Side-chain changes in a minibinder against a PocR ligand-binding domain-containing protein

The target was a PocR ligand-binding domain-containing protein from Megasphaera sp.

Target sequence: MPMTITLSKEDRVKKMVRSIMQDYTNATSIACIFADIQGKERSSKYNFTKFCHFMRSIPEFRSKCYQCDLCGGLETFKNRSCCPYRCHAGLVDFSIPVVCENQLHGFIVSGQMISDDMRIPNLQAQTPW

Starting binder sequence: MSERTLELLKADLEEMPEAAEFLKENGFESSSEFVEELKKNGDKELLARFFKAMQKSENYILVLIRYMELFNEYYQEKLEEEEEE

A model of the two together, with the target as the first chain:
Amino acid sequence: MPMTITLSKEDRVKKMVRSIMQDYTNATSIACIFADIQGKERSSKYNFTKFCHFMRSIPEFRSKCYQCDLCGGLETFKNRSCCPYRCHAGLVDFSIPVVCENQLHGFIVSGQMISDDMRIPNLQAQTPW
Amino acid sequence: MSERTLELLKADLEEMPEAAEFLKENGFESSSEFVEELKKNGDKELLARFFKAMQKSENYILVLIRYMELFNEYYQEKLEEEEEE
């Protein structure tokens, strides 16, 4: 049998996403996580910095991280173009939507990078959507 | 892998002196040759050396984005193949 009857489509998508993140983080060492369509964490944290581990341990800051990830992911999805953005703490992230069979399953969010490139916008000014 | 994403990556690399230097040092004549060899071999060590070479580029984040897009497409194709069986 090519597939077990216990694996849902959602579980197969999650396994796929884990493979993507493992290959990406092994090659780049850049932080990465899968977020659902509400911006909440749906995977282990890959290569997270100590700063971002700390931020996510505090409920108020964690909520801001989730908002930024959701807004960044939705912006990429809406524009069909991925551009980096700054989270509420000033770190640079980007977000890639995971769309399978015309269904948005969530976002692979990567970054936690320090950059002084003034062209990278703060996401809060673009979140009314 | 999407041909559109590959063309975008090839075009981005052609604008990066760090990429040109990497390709020359590793015996590639073009960005097209590099991308085809990377896909064909699945060579993780070559890929890691590439990203290390790109870290100083002002376009490093763009290369990260393109690579993530390529892997997303690669694994989506593999998932679709499994479902066709």

All structures and binding outcomes described here came from computation, and none was measured experimentally.

With proline in place of binder Leu47, histidine in place of Asn72 and methionine in place of Tyr75, predicted binding went down relative to the starting design. Met75 still lay against target Met16 and Ile20 but, lacking a hydroxyl, lost the hydrogen bond to Asp23. His72 gave up a hydrogen bond to the backbone of target Pro97, and Pro47 may have strained its helix. Any of these could have contributed.

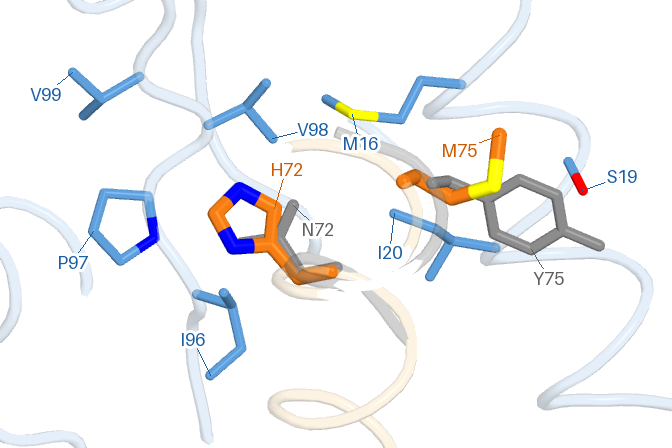
Methionine in place of Tyr75 and histidine in place of Asn72, with old side chains gray, new ones orange, and target residues including Met16, Ile20 and Pro97 blue. The close-ups each come from a single predicted structure, whose polar contacts are dashed; the discussion ignores those that don't recur across predictions.

Proline in place of Ile61, aspartate in place of Met68 and isoleucine in place of Asn72 were predicted to be severely detrimental to binding. The variant could not be placed reliably on the target. Met68 had sat among target Tyr24, Phe94, Ile96 and Ile108, where burying a charge would probably be costly, although its effect was not isolated.

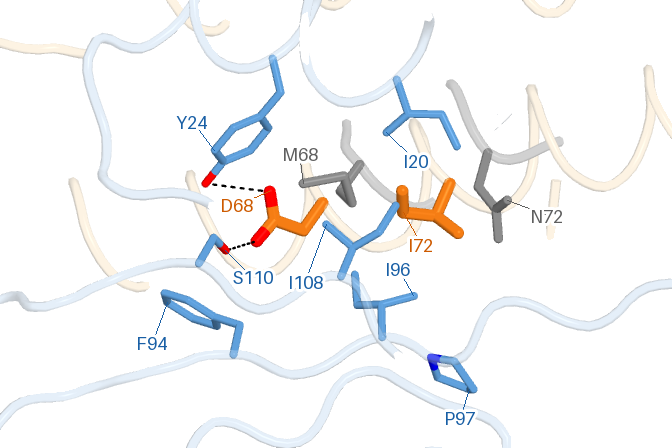
Aspartate in place of Met68 and isoleucine in place of Asn72, with target Tyr24, Phe94 and Ile96.

When phenylalanine was put in place of Ile61 and serine in place of Ile65, modelled recognition of the target deteriorated. Phe61 reached additional target residues, Val92, Ser115 and Ile120, while Ser65 stayed beside target Cys82 and Phe94 but lost Pro84. A small polar side chain on this nonpolar patch may have cost more than the ring gained.

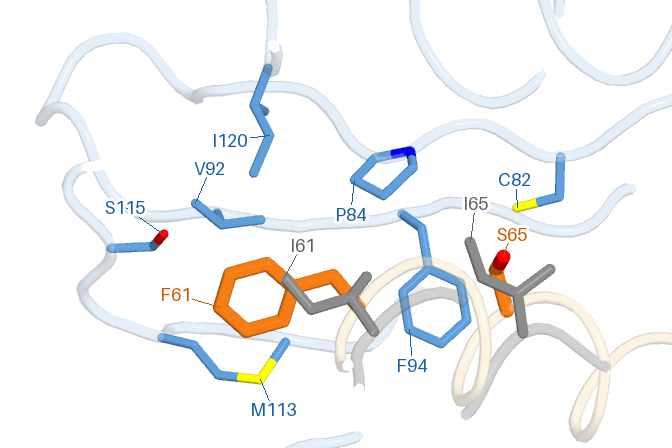
Phenylalanine in place of Ile61 and serine in place of Ile65, with target Pro84, Phe94 and Met113.

Upon introduction of phenylalanine in place of Leu47, methionine in place of Leu64 and tryptophan in place of Tyr67, the complex was predicted to form less readily. Tyr67 had rested on target Tyr24, Ala27 and Thr28, whereas the larger tryptophan found no lasting contact, suggesting a poor fit. Met64 gained a backbone hydrogen bond with target Tyr24 but lost Thr28 and Met113. Phe47 kept the contact with target Ala27.

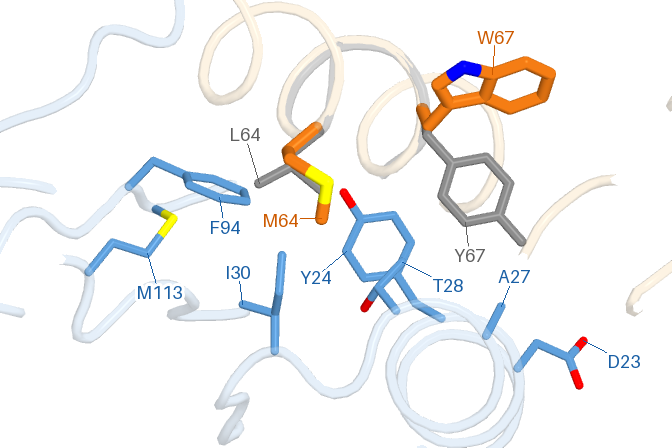
Methionine in place of Leu64 and tryptophan in place of Tyr67, with target Tyr24, Thr28 and Ile30.

With phenylalanine in place of Gln76, predicted binding stayed about level, and the change was not kept. The ring spread across target Val13, Met16, Val17, Ile20, Val98 and Cys100, but glutamine's hydrogen bond to the Val99 backbone disappeared. Wider hydrophobic packing apparently only offset that loss.

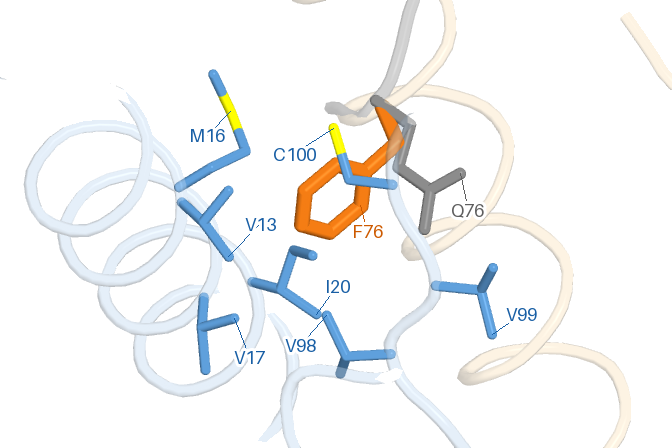
Phenylalanine in place of Gln76, with target Met16, Val99 and Cys100.

Lysine in place of binder Glu82 was computed to be roughly neutral for binding. Neither side chain engaged the target consistently, which probably explained why reversing the charge mattered so little. The starting design remained the running best.

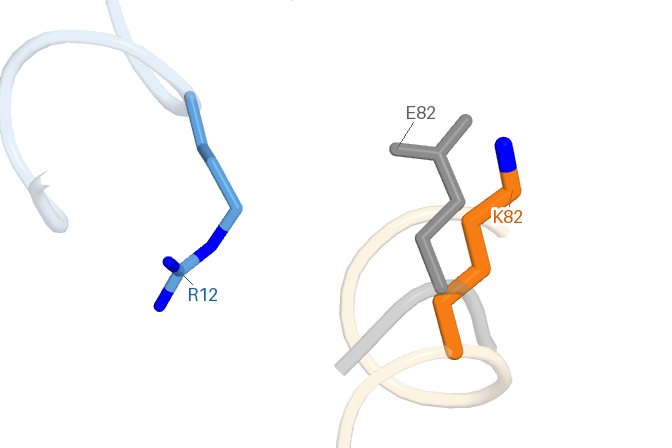
Lysine in place of Glu82, with target Arg12.

When lysine was put in place of Ala48, modelled recognition improved. Alanine had only grazed target Ala27, whereas lysine lay against both Asn26 and Ala27. No salt bridge appeared, so the benefit plausibly came from the reach of its long side chain. This variant became the running best.

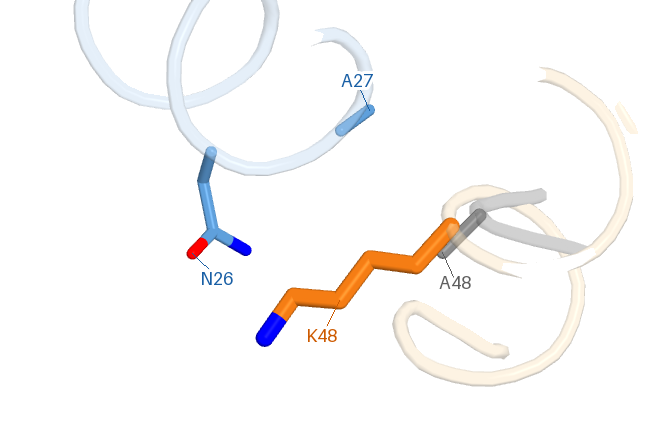
Lysine in place of Ala48, with target Asn26 and Ala27.

Upon introduction of isoleucine in place of Leu47, alanine in place of Lys48 and phenylalanine in place of Tyr75, the complex was expected to form less readily. Ala48 undid the preceding gain, and Ile47 remained as marginal as leucine. Phe75 retained target Met16 and Ile20 but lost Ser19 and the Asp23 hydrogen bond, again suggesting a role for the tyrosine hydroxyl.

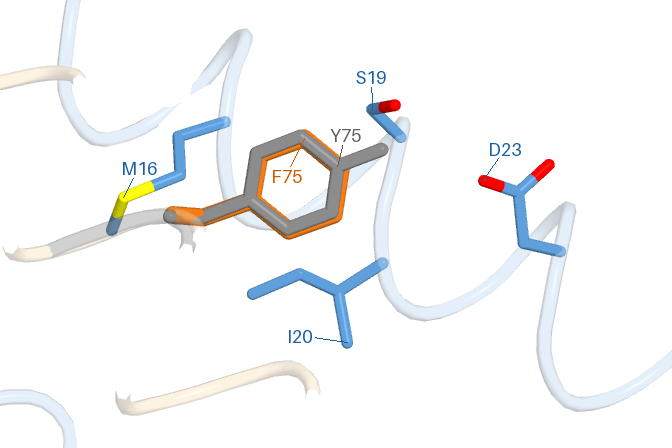
Phenylalanine in place of Tyr75, with target Met16, Ser19, Ile20 and Asp23.

With lysine in place of Tyr67, predicted binding went down sharply, and no dependable bound arrangement emerged. As the only change, it pointed directly to the importance of this position. A flexible, charged side chain was presumably a poor substitute for the ring covering target Tyr24, Ala27 and Thr28.

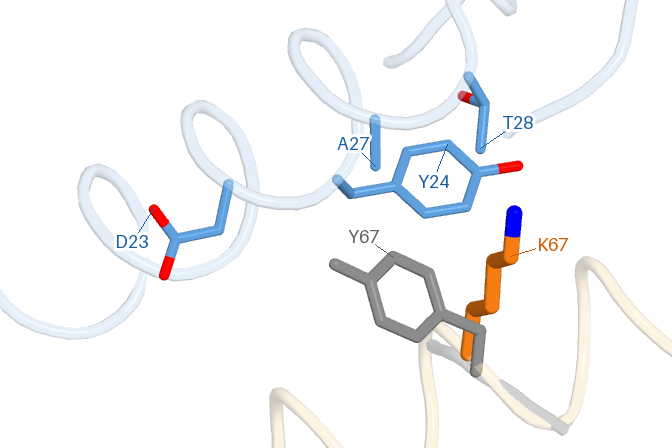
Lysine in place of Tyr67, with target Tyr24, Ala27 and Thr28.

Glycine in place of Ile65 and aspartate in place of Gln76 were predicted to be detrimental relative to the running best. Glycine, which also tends to destabilize helices, removed most of the packing against target Cys82, Pro84 and Phe94. Asp76 still touched target Met16 but lacked an amide to donate a hydrogen bond to the Val99 backbone. New hydrogen bonds elsewhere, to target Arg119 and Ser81, evidently did not compensate.

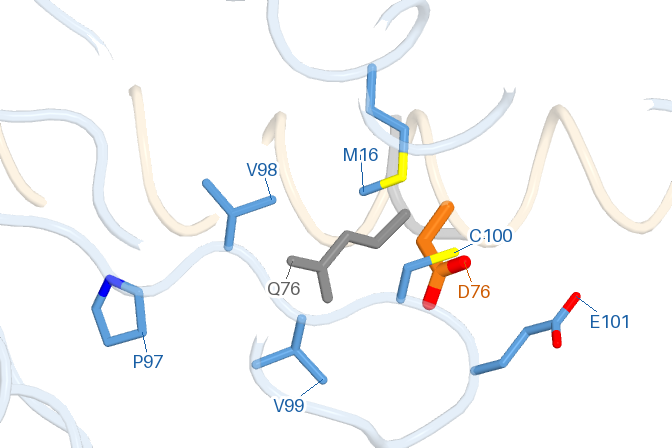
Aspartate in place of Gln76, with target Met16, Val99 and Glu101.

When isoleucine was put in place of Lys48, phenylalanine in place of Tyr60 and alanine in place of Ile61, modelled recognition deteriorated greatly. The binder's position was too uncertain to assign contacts. Tyr60 had been peripheral, so shortening Ile61, which had covered target Pro84, Val92 and Met113, or losing Lys48 seemed the likelier causes.

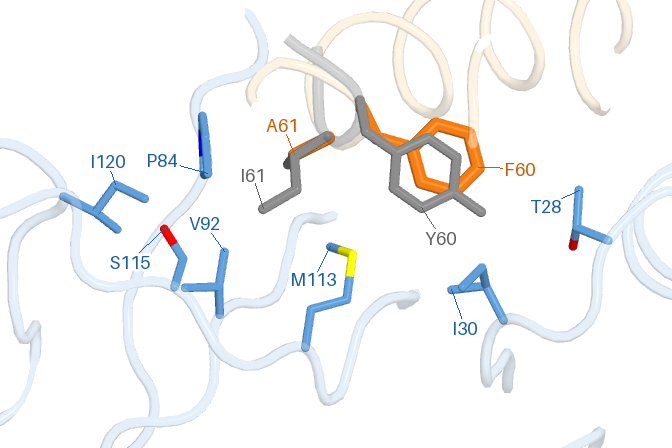
Alanine in place of Ile61 and phenylalanine in place of Tyr60, with target Ile30, Pro84 and Met113.

Upon introduction of leucine in place of Tyr67, phenylalanine in place of Asn72 and tryptophan in place of Leu79, the complex was predicted to form less readily. Trp79 made broader contacts, including a hydrogen bond to target Glu101. However, Leu67 retained only target Tyr24, and Phe72 exchanged the hydrogen bond to target Pro97 for nonpolar packing. These losses may have outweighed the added surface.

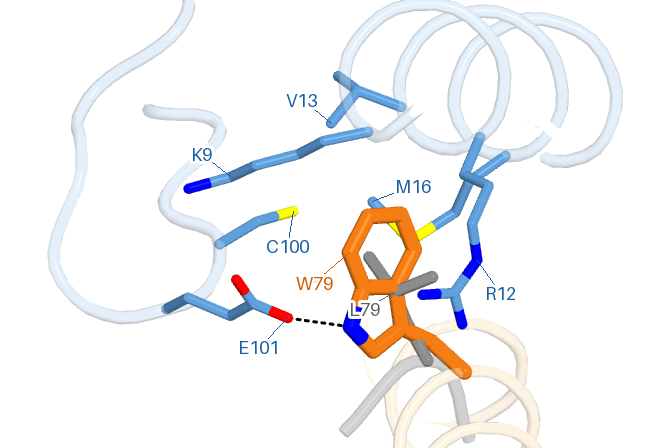
Tryptophan in place of Leu79, with target Lys9, Arg12 and Glu101.

With arginine in place of Gln55 and leucine in place of both Met68 and Phe71, predicted binding went up. Leu68 kept the same target neighbours as methionine, while Leu71 touched target Tyr24 as well as Asp23. Position 55 had no persistent contact before or after. The leucines may have fitted better around target Tyr24, although binder Leu64 lost its contact there and no single change could be credited. All three were carried forward.

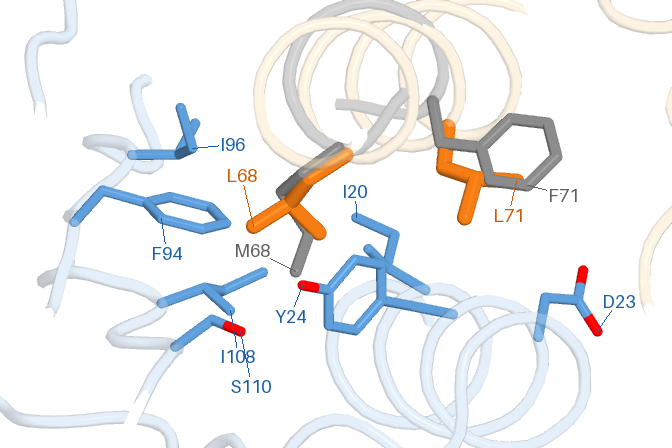
Leucine in place of both Met68 and Phe71, with target Asp23, Tyr24, Phe94 and Ile96.

Tyrosine in place of Leu64 was computed to be detrimental to binding. Both side chains met target Thr28, Ile30, Phe94 and Met113, so the contacts did not explain the decline. This largely nonpolar site may simply have suited the shape of leucine better.

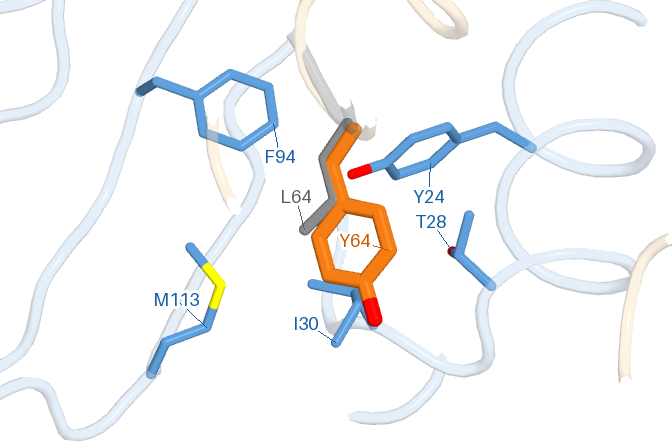
Tyrosine in place of Leu64, with target Thr28, Ile30, Phe94 and Met113.

When tyrosine in place of Leu64 was combined with phenylalanine in place of Ile65 and leucine in place of Tyr75, modelled recognition deteriorated greatly. Phe65 extended to target Thr76 and Ser81, while Tyr64 lost target Met113. Target Asp23 lost its hydrogen bonds from binder Tyr75 and Asn41 and its salt bridge with binder Lys44. Depriving that carboxylate of partners may explain why the decline exceeded that with Tyr64 alone.

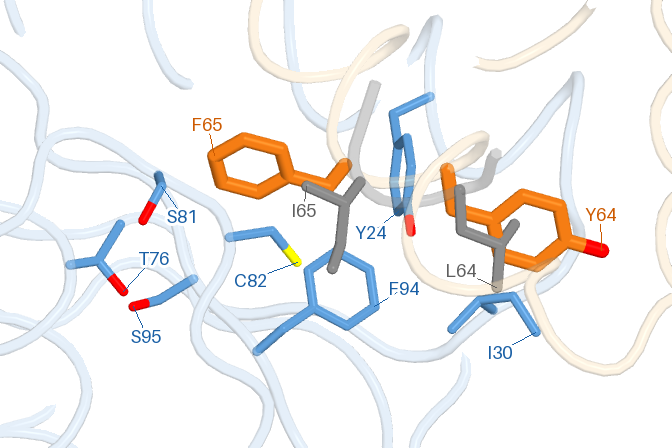
Phenylalanine in place of Ile65 and tyrosine in place of Leu64, with target Ile30, Cys82 and Phe94.

Upon introduction of phenylalanine in place of Leu47 and aspartate in place of Glu69, the complex was predicted to form more readily, and both changes were kept. The contacts offered no clear reason. Phe47, like leucine, only brushed target Ala27, and the shorter Asp69 largely withdrew from target Ile96. Binder Lys44 also lost its salt bridge to target Asp23, and binder Lys48 its contact with target Asn26.

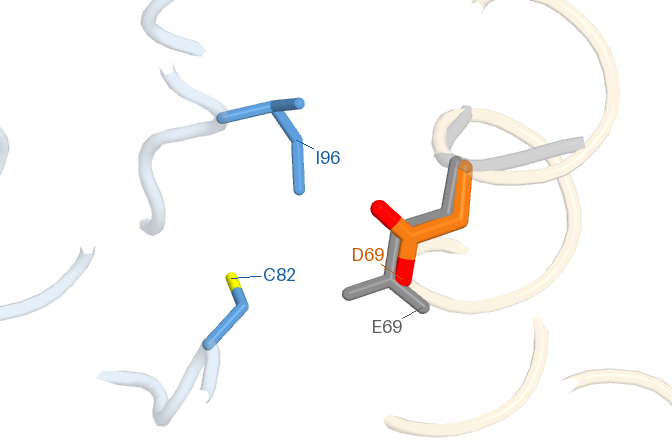
Aspartate in place of Glu69, with target Cys82 and Ile96.

This last variant was the best overall and was predicted to bind far better than the starting design. It carried Phe47, Lys48, Arg55, Leu68, Asp69 and Leu71.

Final binder sequence: MSERTLELLKADLEEMPEAAEFLKENGFESSSEFVEELKKNGDKELFKRFFKAMRKSENYILVLIRYLDLLNEYYQEKLEEEEEE

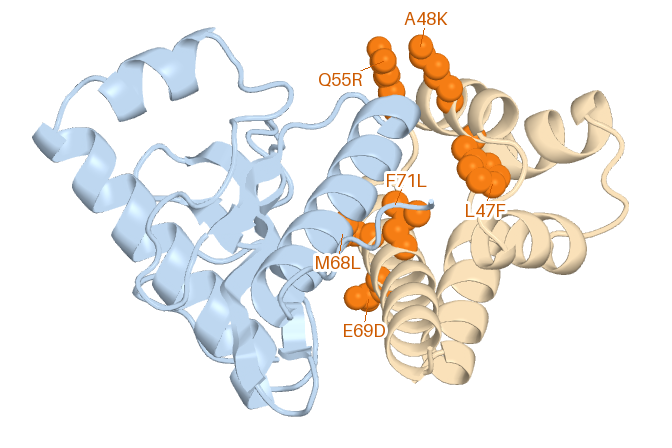
The final complex, with the target pale blue, the binder pale orange and side chains differing from the start as orange spheres.

Overall, the predictions favored an interface carried mainly by one face of the binder's last helix. Aliphatic side chains at binder positions 61, 64, 65 and 68 covered the hydrophobic surface around target Phe94, with Tyr67 and Leu71 against target Tyr24. Further along, the favored design kept the Tyr75 hydroxyl for target Asp23, the Gln76 amide for the target Val99 backbone, and Asn72 and Leu79 against target Ile20 and Met16, respectively. Phenylalanine was tolerated at position 76. On the neighbouring binder helix, Phe51 covered target Ala27 and Thr28, and lysine was preferred to alanine at 48, although its contacts did not persist.

The predictions most directly disfavored lysine at binder position 67 and tyrosine at 64. Combined changes argued, less certainly, against a charge at 68, small residues at 61 or 65, helical prolines, and replacing Tyr67, Asn72 or Tyr75. Bulkier side chains that reached more of the target did not by that alone improve predicted binding.